Researcher: The target is aldose 1-epimerase from Corynebacterium.

Target sequence: MDSLGEQPSNRAPVITISSGRYLAQIATYGGGIKSLTYDGRPLVETYPDDAFPPLNAGVVLAPWPNRTDAGAYDFQGQSYQLPITEPDRNNAIHGFVANAVWNIDLIRPARVILSTTIEPQQGWPWAIELAADYLLTDSGLRAQFTATTPHEAVPFGFGWHTYLSAQGAEVDKTTLRVGVDKQWMLDDRNLPTGELVQPTNDVSGGLPMAGKLLDDCFLAERTPVTTVLESQGVGVSMHCSEQFPWFQIFTPDPAWEMPYPGRGRSVAVEPMTTSPNGLNLGIDTIGAASPWHGTITISAYNKHS

Starting minibinder: MTEEEKQKEFEETMRDLFKIQIHLIVLKRKLKEMLENPDETMFTAEELEKMIDLVDEALEAVLEIIDIPVDAHDR

This is the structural model for those sequences.
Amino acid sequence: MDSLGEQPSNRAPVITISSGRYLAQIATYGGGIKSLTYDGRPLVETYPDDAFPPLNAGVVLAPWPNRTDAGAYDFQGQSYQLPITEPDRNNAIHGFVANAVWNIDLIRPARVILSTTIEPQQGWPWAIELAADYLLTDSGLRAQFTATTPHEAVPFGFGWHTYLSAQGAEVDKTTLRVGVDKQWMLDDRNLPTGELVQPTNDVSGGLPMAGKLLDDCFLAERTPVTTVLESQGVGVSMHCSEQFPWFQIFTPDPAWEMPYPGRGRSVAVEPMTTSPNGLNLGIDTIGAASPWHGTITISAYNKHS
Amino acid sequence: MTEEEKQKEFEETMRDLFKIQIHLIVLKRKLKEMLENPDETMFTAEELEKMIDLVDEALEAVLEIIDIPVDAHDR
């Protein structure tokens, strides 16, 4: 029968905002985006009202995006052990807030502010306050993210797990363009090998997505970065501020036994402040005197409109 | 000032604005928690409600300030 009887259901609040031709749903579970439409056509992949975000759709990733090797890292002369949340590959993945219910701090017809606190916990002895300010205008969705801490110095990385939709076009009929320059090669545990090479798929020049399977990390040597996913000039654009030079591109697929529910193939383009294994390879430091912020916008792309 | 010096001042100003934003959010949360049990505080429920309203007004003002430079850099 219904999900309450035999399957867990997501009862966390979802807030609807609108402006002009845009309508968005912001999910308190994971602190991110559930849906965004332009004239009723999707710009992101969505999910049912009572579902948890499938494949991390739309969730915020903090205080580190992607993987930390064996959950182990050093900071300022101390060693730390995070919980292993990807046991098949022995990694700690995607921080602490992707399955948190964020607080609602402001609701307006076109604006929602959510917040959450990362508390000291296993492998992470610091407190971080996070805020996500989602503003919808006639030009699209602006997501403004902020992090602060009472501590003098805390390692900090941020990512956003967005699945783009070209106004509903089938992925195999789309072309993806991401303004990145290099590919950071990953091993079979999805950790960087140390090789930064020319991308094997031409994502910067426009990659026809038919038959393409990626789970790969890319670096932009010039920021800000713009992403476009489109079919015949109709699609979605995502613009990321200078804080986001790293991108994971991930194409869950039935061939990997990972169909996106209700869609089959999907495309995640995940802007990140740091590379995979950033806690070990290089990550920002924030502090009481040096908060962090970043901005991502998502809008309809219409080449001839 | 050089263009580099102007850019650093801009970044410092934006960081200050976002710090104020988050502090107002945290303060509002604390006041709302107090309002659940005013007898455990030095404030009356009426005082807490008024303080929360004023924090909301301050947050709105800070958001309007933040939006000016963010809108200018949107294009």
């Amino acid at each position: 029968m219904d999900s309450l009887g035999e399957q867990p259901s997501n009862r966390a609040p979802v807030i609807t905002i609108s402006s002009g031709r845009y309508l968005a749903q912001i999910a308190t579970y994971g602190g991110g985006i559930k849906s965004l439409t332009y004239d009723g056509r999707p710009l992101v992949e969505t999910y049912p009202d009572d579902a948890f975000p499938p494949l991390n759709a739309g969730v915020v990733l903090a205080p580190w995006p992607n993987r930390t090797d064996a959950g182990a890292y050093d900071f300022q002369g101390q060693s730390y052990q995070l919980p292993i949340t990807e046991p098949d590959r022995n990694n700690a993945i995607h921080g602490f807030v992707a399955n948190a219910v964020w607080n609602i701090d402001l609701i307006r017809p076109a604006r929602v502010i959510l917040s959450t606190t990362i508390e000291p916990q296993q492998g992470w002895p610091w407190a971080i306050e996070l805020a996500a300010d989602y503003l919808l205008t006639d030009s699209g969705l602006r997501a403004q993210f902020t992090a602060t801490t009472p501590h003098e110095a805390v390692p900090f990385g941020f990512g956003w797990h967005t699945y783009l939709s070209a106004q509903g076009a089938e992925v195999d009929k789309t072309t993806l363009r991401v303004g990145v320059d290099k590919q950071w090669m990953l091993d079979d545990r999805n950790l960087p090998t140390g090789e930064l090479v020319q991308p094997t798929n031409d994502v910067s020049g426009g990659l026809p997505m038919a038959g393409k399977l990626l789970d790969d990390c890319f670096l932009a040597e010039r920021t800000p970065v713009t992403t476009v996913l489109e079919s015949q000039g109709v699609g979605v654009s995502m613009h990321c501020s200078e804080q986001f030079p790293w991108f994971q591109i991930f194409t869950p697929d039935p061939a990997w036994e990972m169909p996106y529910p209700g869609r089959g193939r999907s495309v995640a383009v995940e802007p990140m402040t740091t590379s995979p294994n950033g806690l070990n390879l290089g990550i920002d430091t924030i502090g009481a005197a040096s908060p962090w912020h970043g901005t991502i916008t998502i809008s309809a792309y219409n080449k001839h409109s | 000032m050089t263009e580099e010096e102007k850019q650093k001042e801009f970044e410092e100003t934006m960081r200050d604005l976002f710090k104020i934003q988050i502090h107002l959010i945290v303060l509002k949360r604390k006041l709302k928690e107090m309002l659940e049990n005013p007898d455990e505080t030095m404030f009356t429920a009426e005082e807490l409600e008024k303080m929360i309203d004023l924090v909301d007004e301050a947050l709105e003002a800070v958001l309007e300030i933040i939006d000016i430079p963010v809108d200018a850099h949107d294009r």

Modeller: All structures and binding effects here come from computation, not measurement.

Researcher: The first step mutates the binder with F18->Q, V26->I and V70->H. In brief, what is the predicted effect on binding?

Modeller: A large decline. In the starting design, F18 rests against the target's Q144 and H293, V26 against its E129, and V70 against its R142. The variant cannot be placed reliably on the target, so no single mutation can be blamed. The starting design remains the current lead.

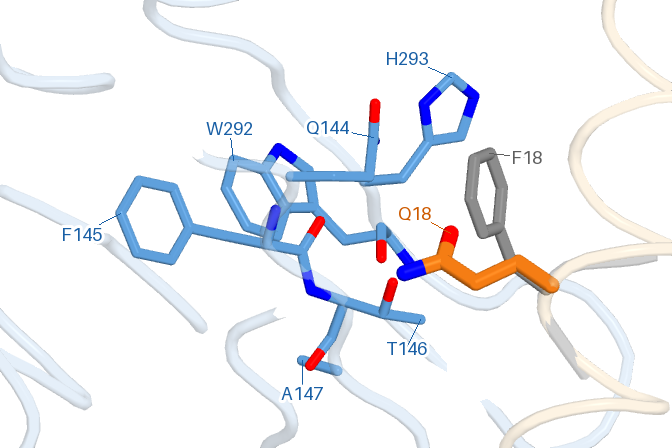
F18->Q is overlaid on the earlier pose, with the old side chain gray, the new one orange, and target residues including Q144, T146 and H293 blue. The close-ups each come from a single predicted structure, whose polar contacts are dashed; some don't hold up in repeat predictions, and the text doesn't count them.

Researcher: Is a variant with R15->H, F18->Y and R29->L worth synthesizing for tighter binding?

Modeller: No, it is predicted to bind far worse. The binder's R29 hydrogen-bonds to the target's S115 and T117 and forms a salt bridge with its E129. Leucine can do neither, which may explain the loss, although the variant's position is uncertain and the other mutations could contribute.

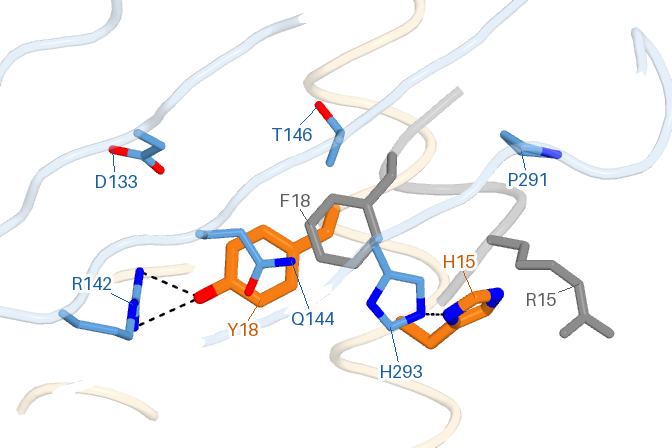
F18->Y and R15->H are shown near target residues Q144, P291 and H293.

Researcher: Would F18->Q, I25->V and I65->L make a stronger or weaker candidate?

Modeller: Much weaker, the prediction suggests. Besides replacing F18, this shortens I25, which lies against the target's D105, and alters I65, which has no lasting target contact. No dependable complex emerges, so the contacts leave the cause open.

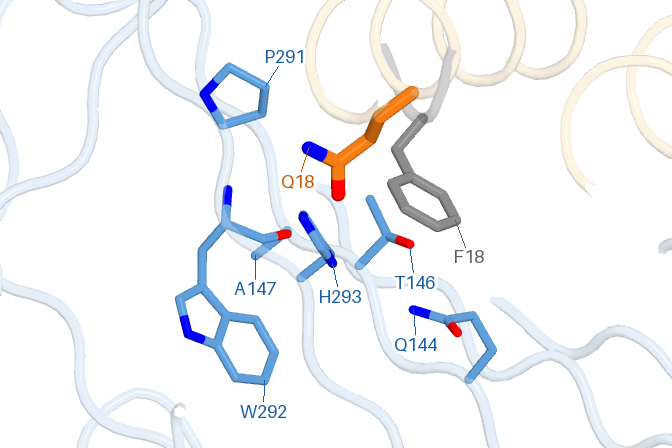
F18->Q is overlaid on the earlier pose beside target residues Q144, T146 and H293.

Researcher: What affinity change is expected from R15->F, I25->N and L63->Y?

Modeller: A large decrease. L63, on the binder's second helix, nestles against the target's R111 and I113. Tyrosine may be too bulky there, and asparagine removes nonpolar surface at binder position 25. Both are inferences, since the new arrangement is unresolved.

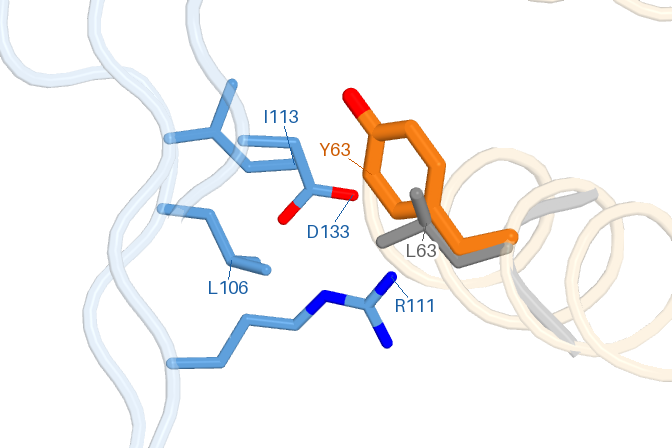
L63->Y is overlaid on the earlier pose among target residues L106, R111 and I113.

Researcher: Do M14->F, F18->L and I25->V push affinity up or down?

Modeller: Neither direction, as modelled. The binder's M14 only grazes the target's H293, whereas F14 packs against both that residue and Q144. L18 and V25 keep their predecessors' partners. Elsewhere, binder Q21 gains a hydrogen bond to target D133 and binder L59 meets target L106, but binder K19 loses its bond to the target backbone at A288. These shifts may cancel, and the current lead stays.

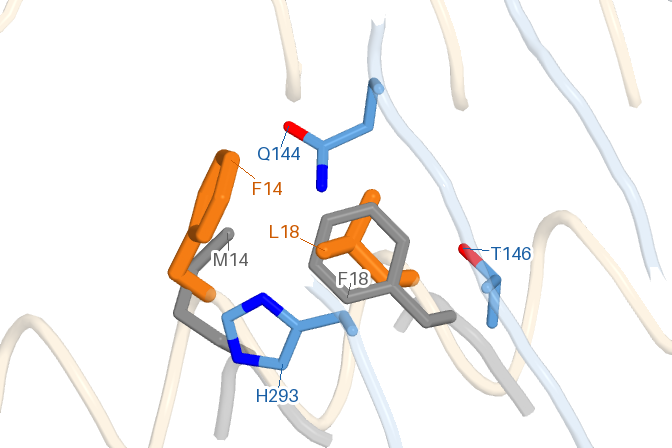
F18->L and M14->F are shown with target residues Q144, T146 and H293.

Researcher: With E11->K, M14->H and R29->S, does the binder hold more tightly than the current lead?

Modeller: No, far less tightly, by prediction. The binder's E11 sits near the target's like-charged E242, so lysine looks helpful. However, serine at position 29 lacks the reach and charge to bridge to the target's E129, which might outweigh any benefit. The variant finds no convincing placement.

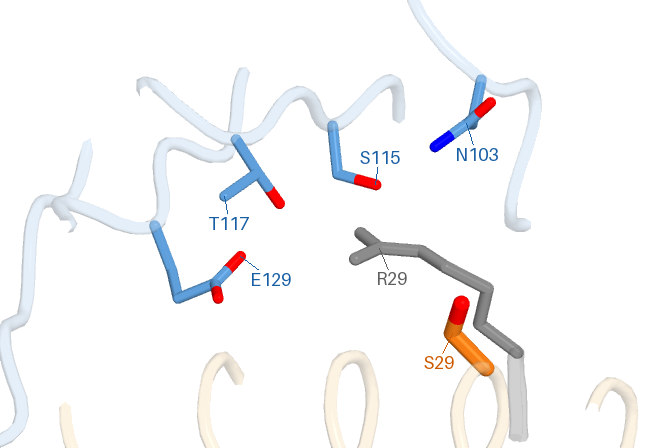
R29->S is shown with target residues S115, T117 and E129.

Researcher: Briefly, what is the binding consequence of K28->H, R29->V and L63->Y?

Modeller: A steep predicted decline. The binder's K28 donates a hydrogen bond to the target backbone at D105, which histidine may not reach. Valine cannot reproduce R29's polar contacts, and tyrosine enlarges position 63. Both helices may lose their footing, though the new contacts are unknown.

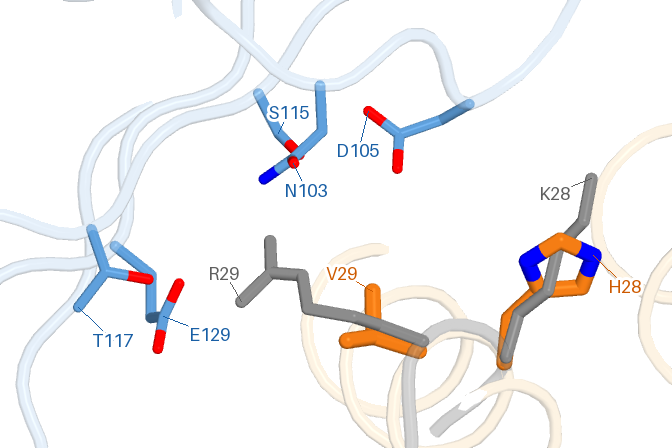
R29->V and K28->H are overlaid on the earlier pose near target residues D105, S115, T117 and E129.

Researcher: Would K28->R, L63->Q and D74->V be worth making for tighter binding?

Modeller: No, expect much worse binding. Arginine preserves K28's charge, and D74 has no stable partner in the current lead. Suspicion therefore falls on putting polar glutamine where L63 meets the target's I113, but there is no trustworthy complex to confirm it.

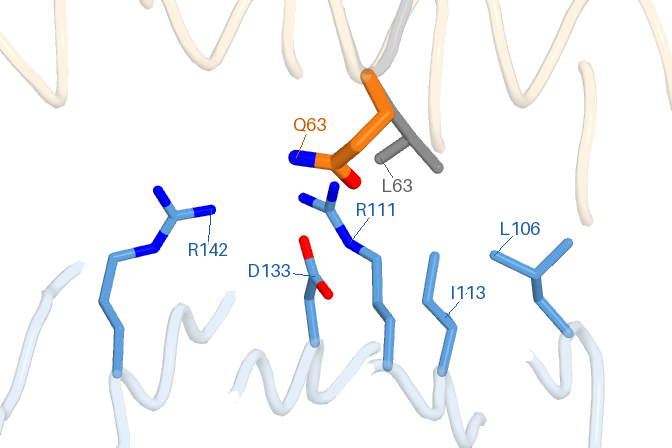
L63->Q is overlaid on the earlier pose beside target residues L106, R111 and I113.

Researcher: Is the candidate stronger or weaker with M14->L, K28->E and R29->Q?

Modeller: Far weaker, as computed. L14, like methionine, just brushes the target's H293. E28 loses the backbone bond to the target's D105, as expected of a carboxylate with no hydrogen to donate. Q29 hydrogen-bonds to the target's D105 and S115 but gives up T117 and the E129 salt bridge. This acidic patch appears to prefer positive side chains.

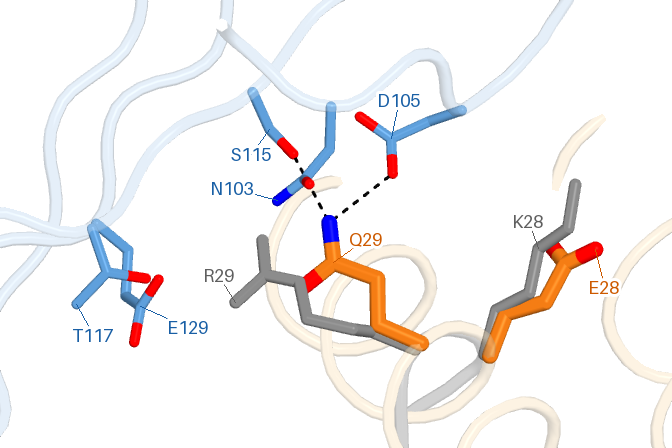
R29->Q and K28->E are shown with target residues D105, S115, T117 and E129.

Researcher: What is the expected affinity change for F18->R, K28->H and L63->D?

Modeller: A sharp decrease. Two nonpolar packing residues become charged, and the lysine that bonds to the target backbone goes too. Aspartate could in principle pair with the target's R111, but burying it beside I113 may be costly. The binding geometry is too uncertain to say more.

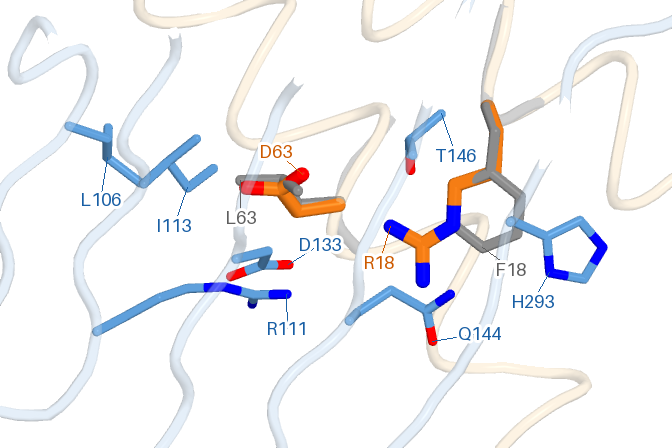
F18->R and L63->D are overlaid on the earlier pose with target residues R111, I113, Q144 and H293.

Researcher: I'd welcome your view on whether F18->Q, Q21->K and K32->R move affinity up or down.

Modeller: Up, in the prediction. Q18 keeps phenylalanine's contact with the target's H293 and adds a hydrogen bond to its Q144. Q21 only skims the surface, whereas K21 forms a salt bridge with the target's D133. R32 lightly touches the target's I104, where K32 had no steady partner. Binder I25 also gains target I113, while binder V70 slips off target R142.

The new polar pairings plausibly drive the gain, though neither is isolated. Evidently Q18 can be accommodated, despite its earlier showings. All three mutations enter the current lead.

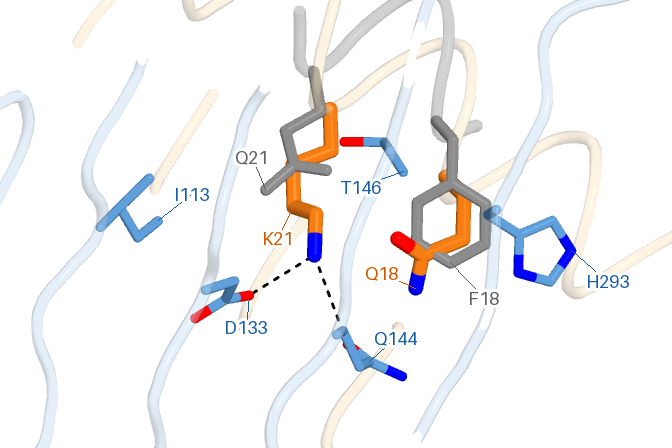
F18->Q and Q21->K are shown with target residues D133, Q144 and H293.

Researcher: Does adding I25->M, V26->L and L63->N give tighter binding than the current lead?

Modeller: No, much looser binding is predicted. I25 fits against the target's D105 and I113, and V26 against its E129. Their replacements stay nonpolar but change shape, while asparagine makes position 63 polar. Any of these could spoil the fit, and the variant has no clear docking position.

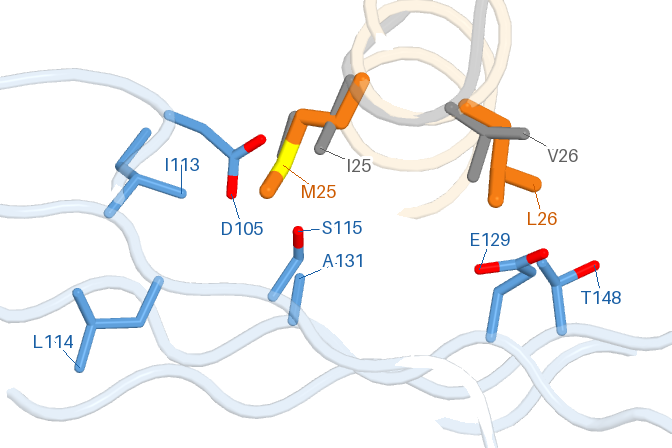
I25->M and V26->L are overlaid on the earlier pose near target residues D105, I113 and E129.

Researcher: Sum up the binding effect of I25->K, V26->F and D67->F.

Modeller: A major computed decline. The binder's D67 forms salt bridges with the target's R111 and R142, which phenylalanine cannot replace. Added charge at position 25 and bulk at 26 may also disturb the first helix's packing. Without a reliable structure, these remain possibilities.

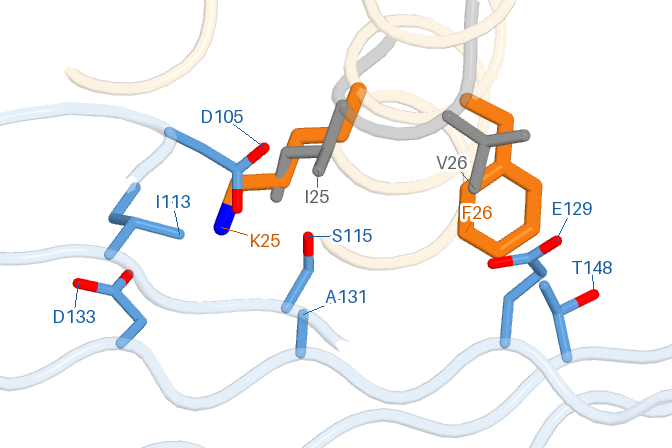
I25->K and V26->F are overlaid on the earlier pose near target residues D105, I113 and E129.

Researcher: If I want tighter binding, is V26->I, E60->L and V70->F worth synthesizing?

Modeller: Yes, likely worth it, as predicted binding improves. I26 keeps valine's contact with the target's E129. L60 trades glutamate's salt bridge with the target's R108 for packing against that arginine and L106. F70 reaches the target's R142, which V70 no longer holds.

Arginine offers a hydrocarbon stem and a flat face as well as a charge, so nonpolar partners can suit it. The credit cannot be divided here, and all three mutations join the current lead.

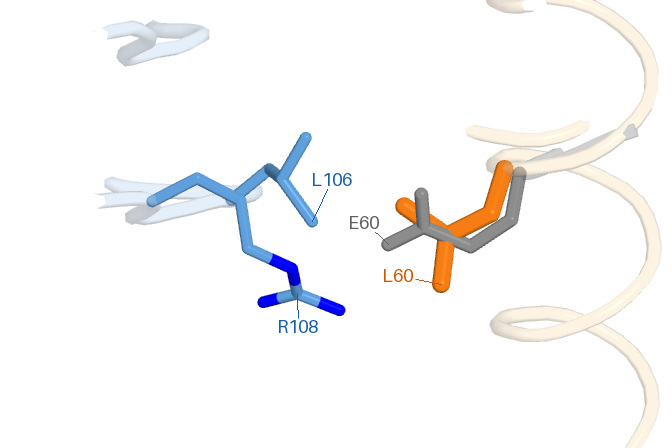
E60->L is shown with target residues L106 and R108.

Researcher: Would K21->Q, R32->K and F70->V give a stronger or weaker candidate?

Modeller: Far weaker, according to the prediction. Each restores a starting residue. Q21 loses the salt bridge to the target's D133, K32 loses faint contact with its I104 and D105, and V70 lets go of its R142. These positions matter as a group, with K21 and F70 the likelier contributors.

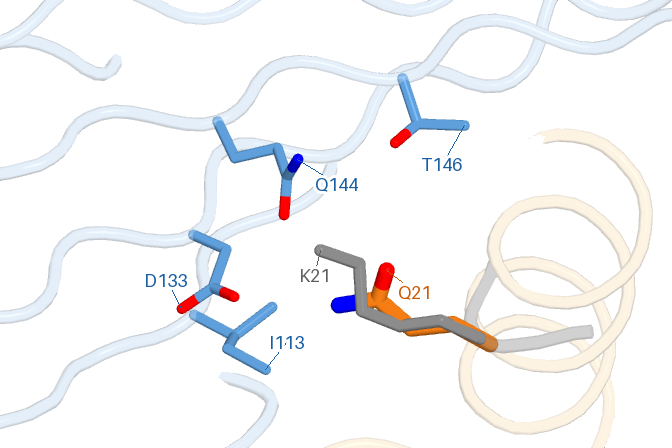
K21->Q is shown with target residues I113, D133 and T146.

Researcher: What change in affinity is expected from R15->K, I25->V and R29->K?

Modeller: None to speak of is predicted. K15 keeps arginine's contact with the target's H293 and adds P291. V25 retains the target's D105 but loses I113. K29 drops the bond to the target's T117 while keeping S115 and the E129 salt bridge, suggesting that positive charge matters more here than arginine itself. The current lead is unchanged.

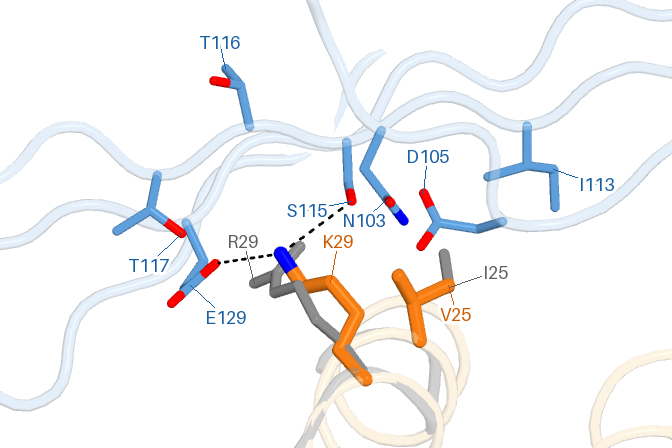
R29->K and I25->V are shown with target residues D105, I113, S115, T117 and E129.

Researcher: Do D67->I, F70->R and D74->P send affinity up or down?

Modeller: Well down, as modelled. Isoleucine cannot keep D67's salt bridges, and R70 would bring positive charge toward the target's R142. In the current lead, D74 hydrogen-bonds to the target's T137 and S139, which proline's side chain cannot do. Each could hurt, but the variant's placement is unsettled. None is kept.

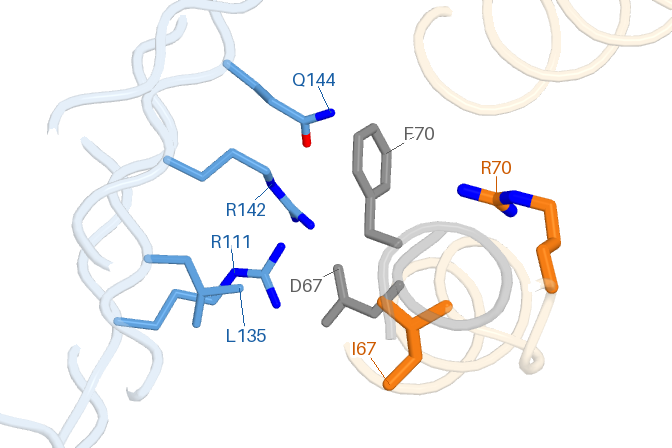
D67->I and F70->R are overlaid on the earlier pose near target residues R111, L135 and R142.

Researcher: Which design comes out best overall?

Modeller: The one carrying F18->Q, Q21->K, V26->I, K32->R, E60->L and V70->F. It is predicted to bind far better than the start, with a confidently modelled interface.

Final sequence: MTEEEKQKEFEETMRDLQKIKIHLIILKRKLREMLENPDETMFTAEELEKMIDLVDEALLAVLEIIDIPFDAHDR

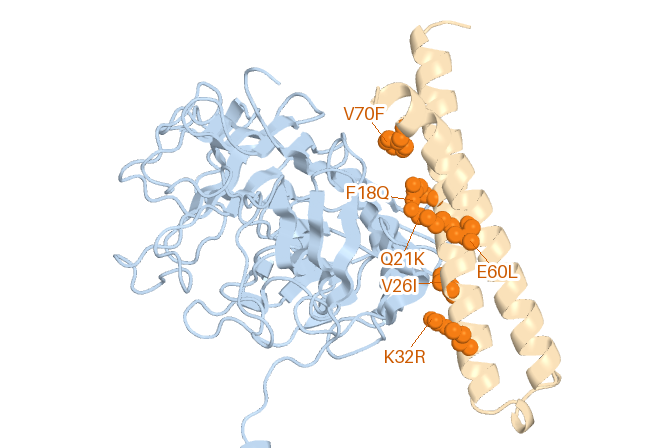
The whole final complex shows the target in pale blue and the binder in pale orange, with side chains that differ from the start as orange spheres.

Researcher: What does this target want from a binder?

Modeller: The predictions favor two helices matching a mixed polar and nonpolar surface, made mostly of strands. On the first helix, they favor positive side chains at 21 and 29 for the target's D133 and E129. Lysines at 19 and 28 bond to the target backbone, and glutamine at 18 bonds to the target's Q144 and T146. Branched nonpolar residues at 22, 25 and 26 supply packing, with I22, never varied, lying across the target's A131, T146 and their neighbours.

On the second helix, they favor leucines at 60 and 63 against the target's L106, R108, R111 and I113, and phenylalanine at 70 against its R142. Aspartate at 67 pairs with the target's R111 and R142, while aspartate at 74 bonds to its T137 and S139 loop.

They argue against removing the charges at binder positions 21, 28, 29 and 67, or making 63 polar or aromatic. Those warnings come from combined mutations, so each is an inference about its position.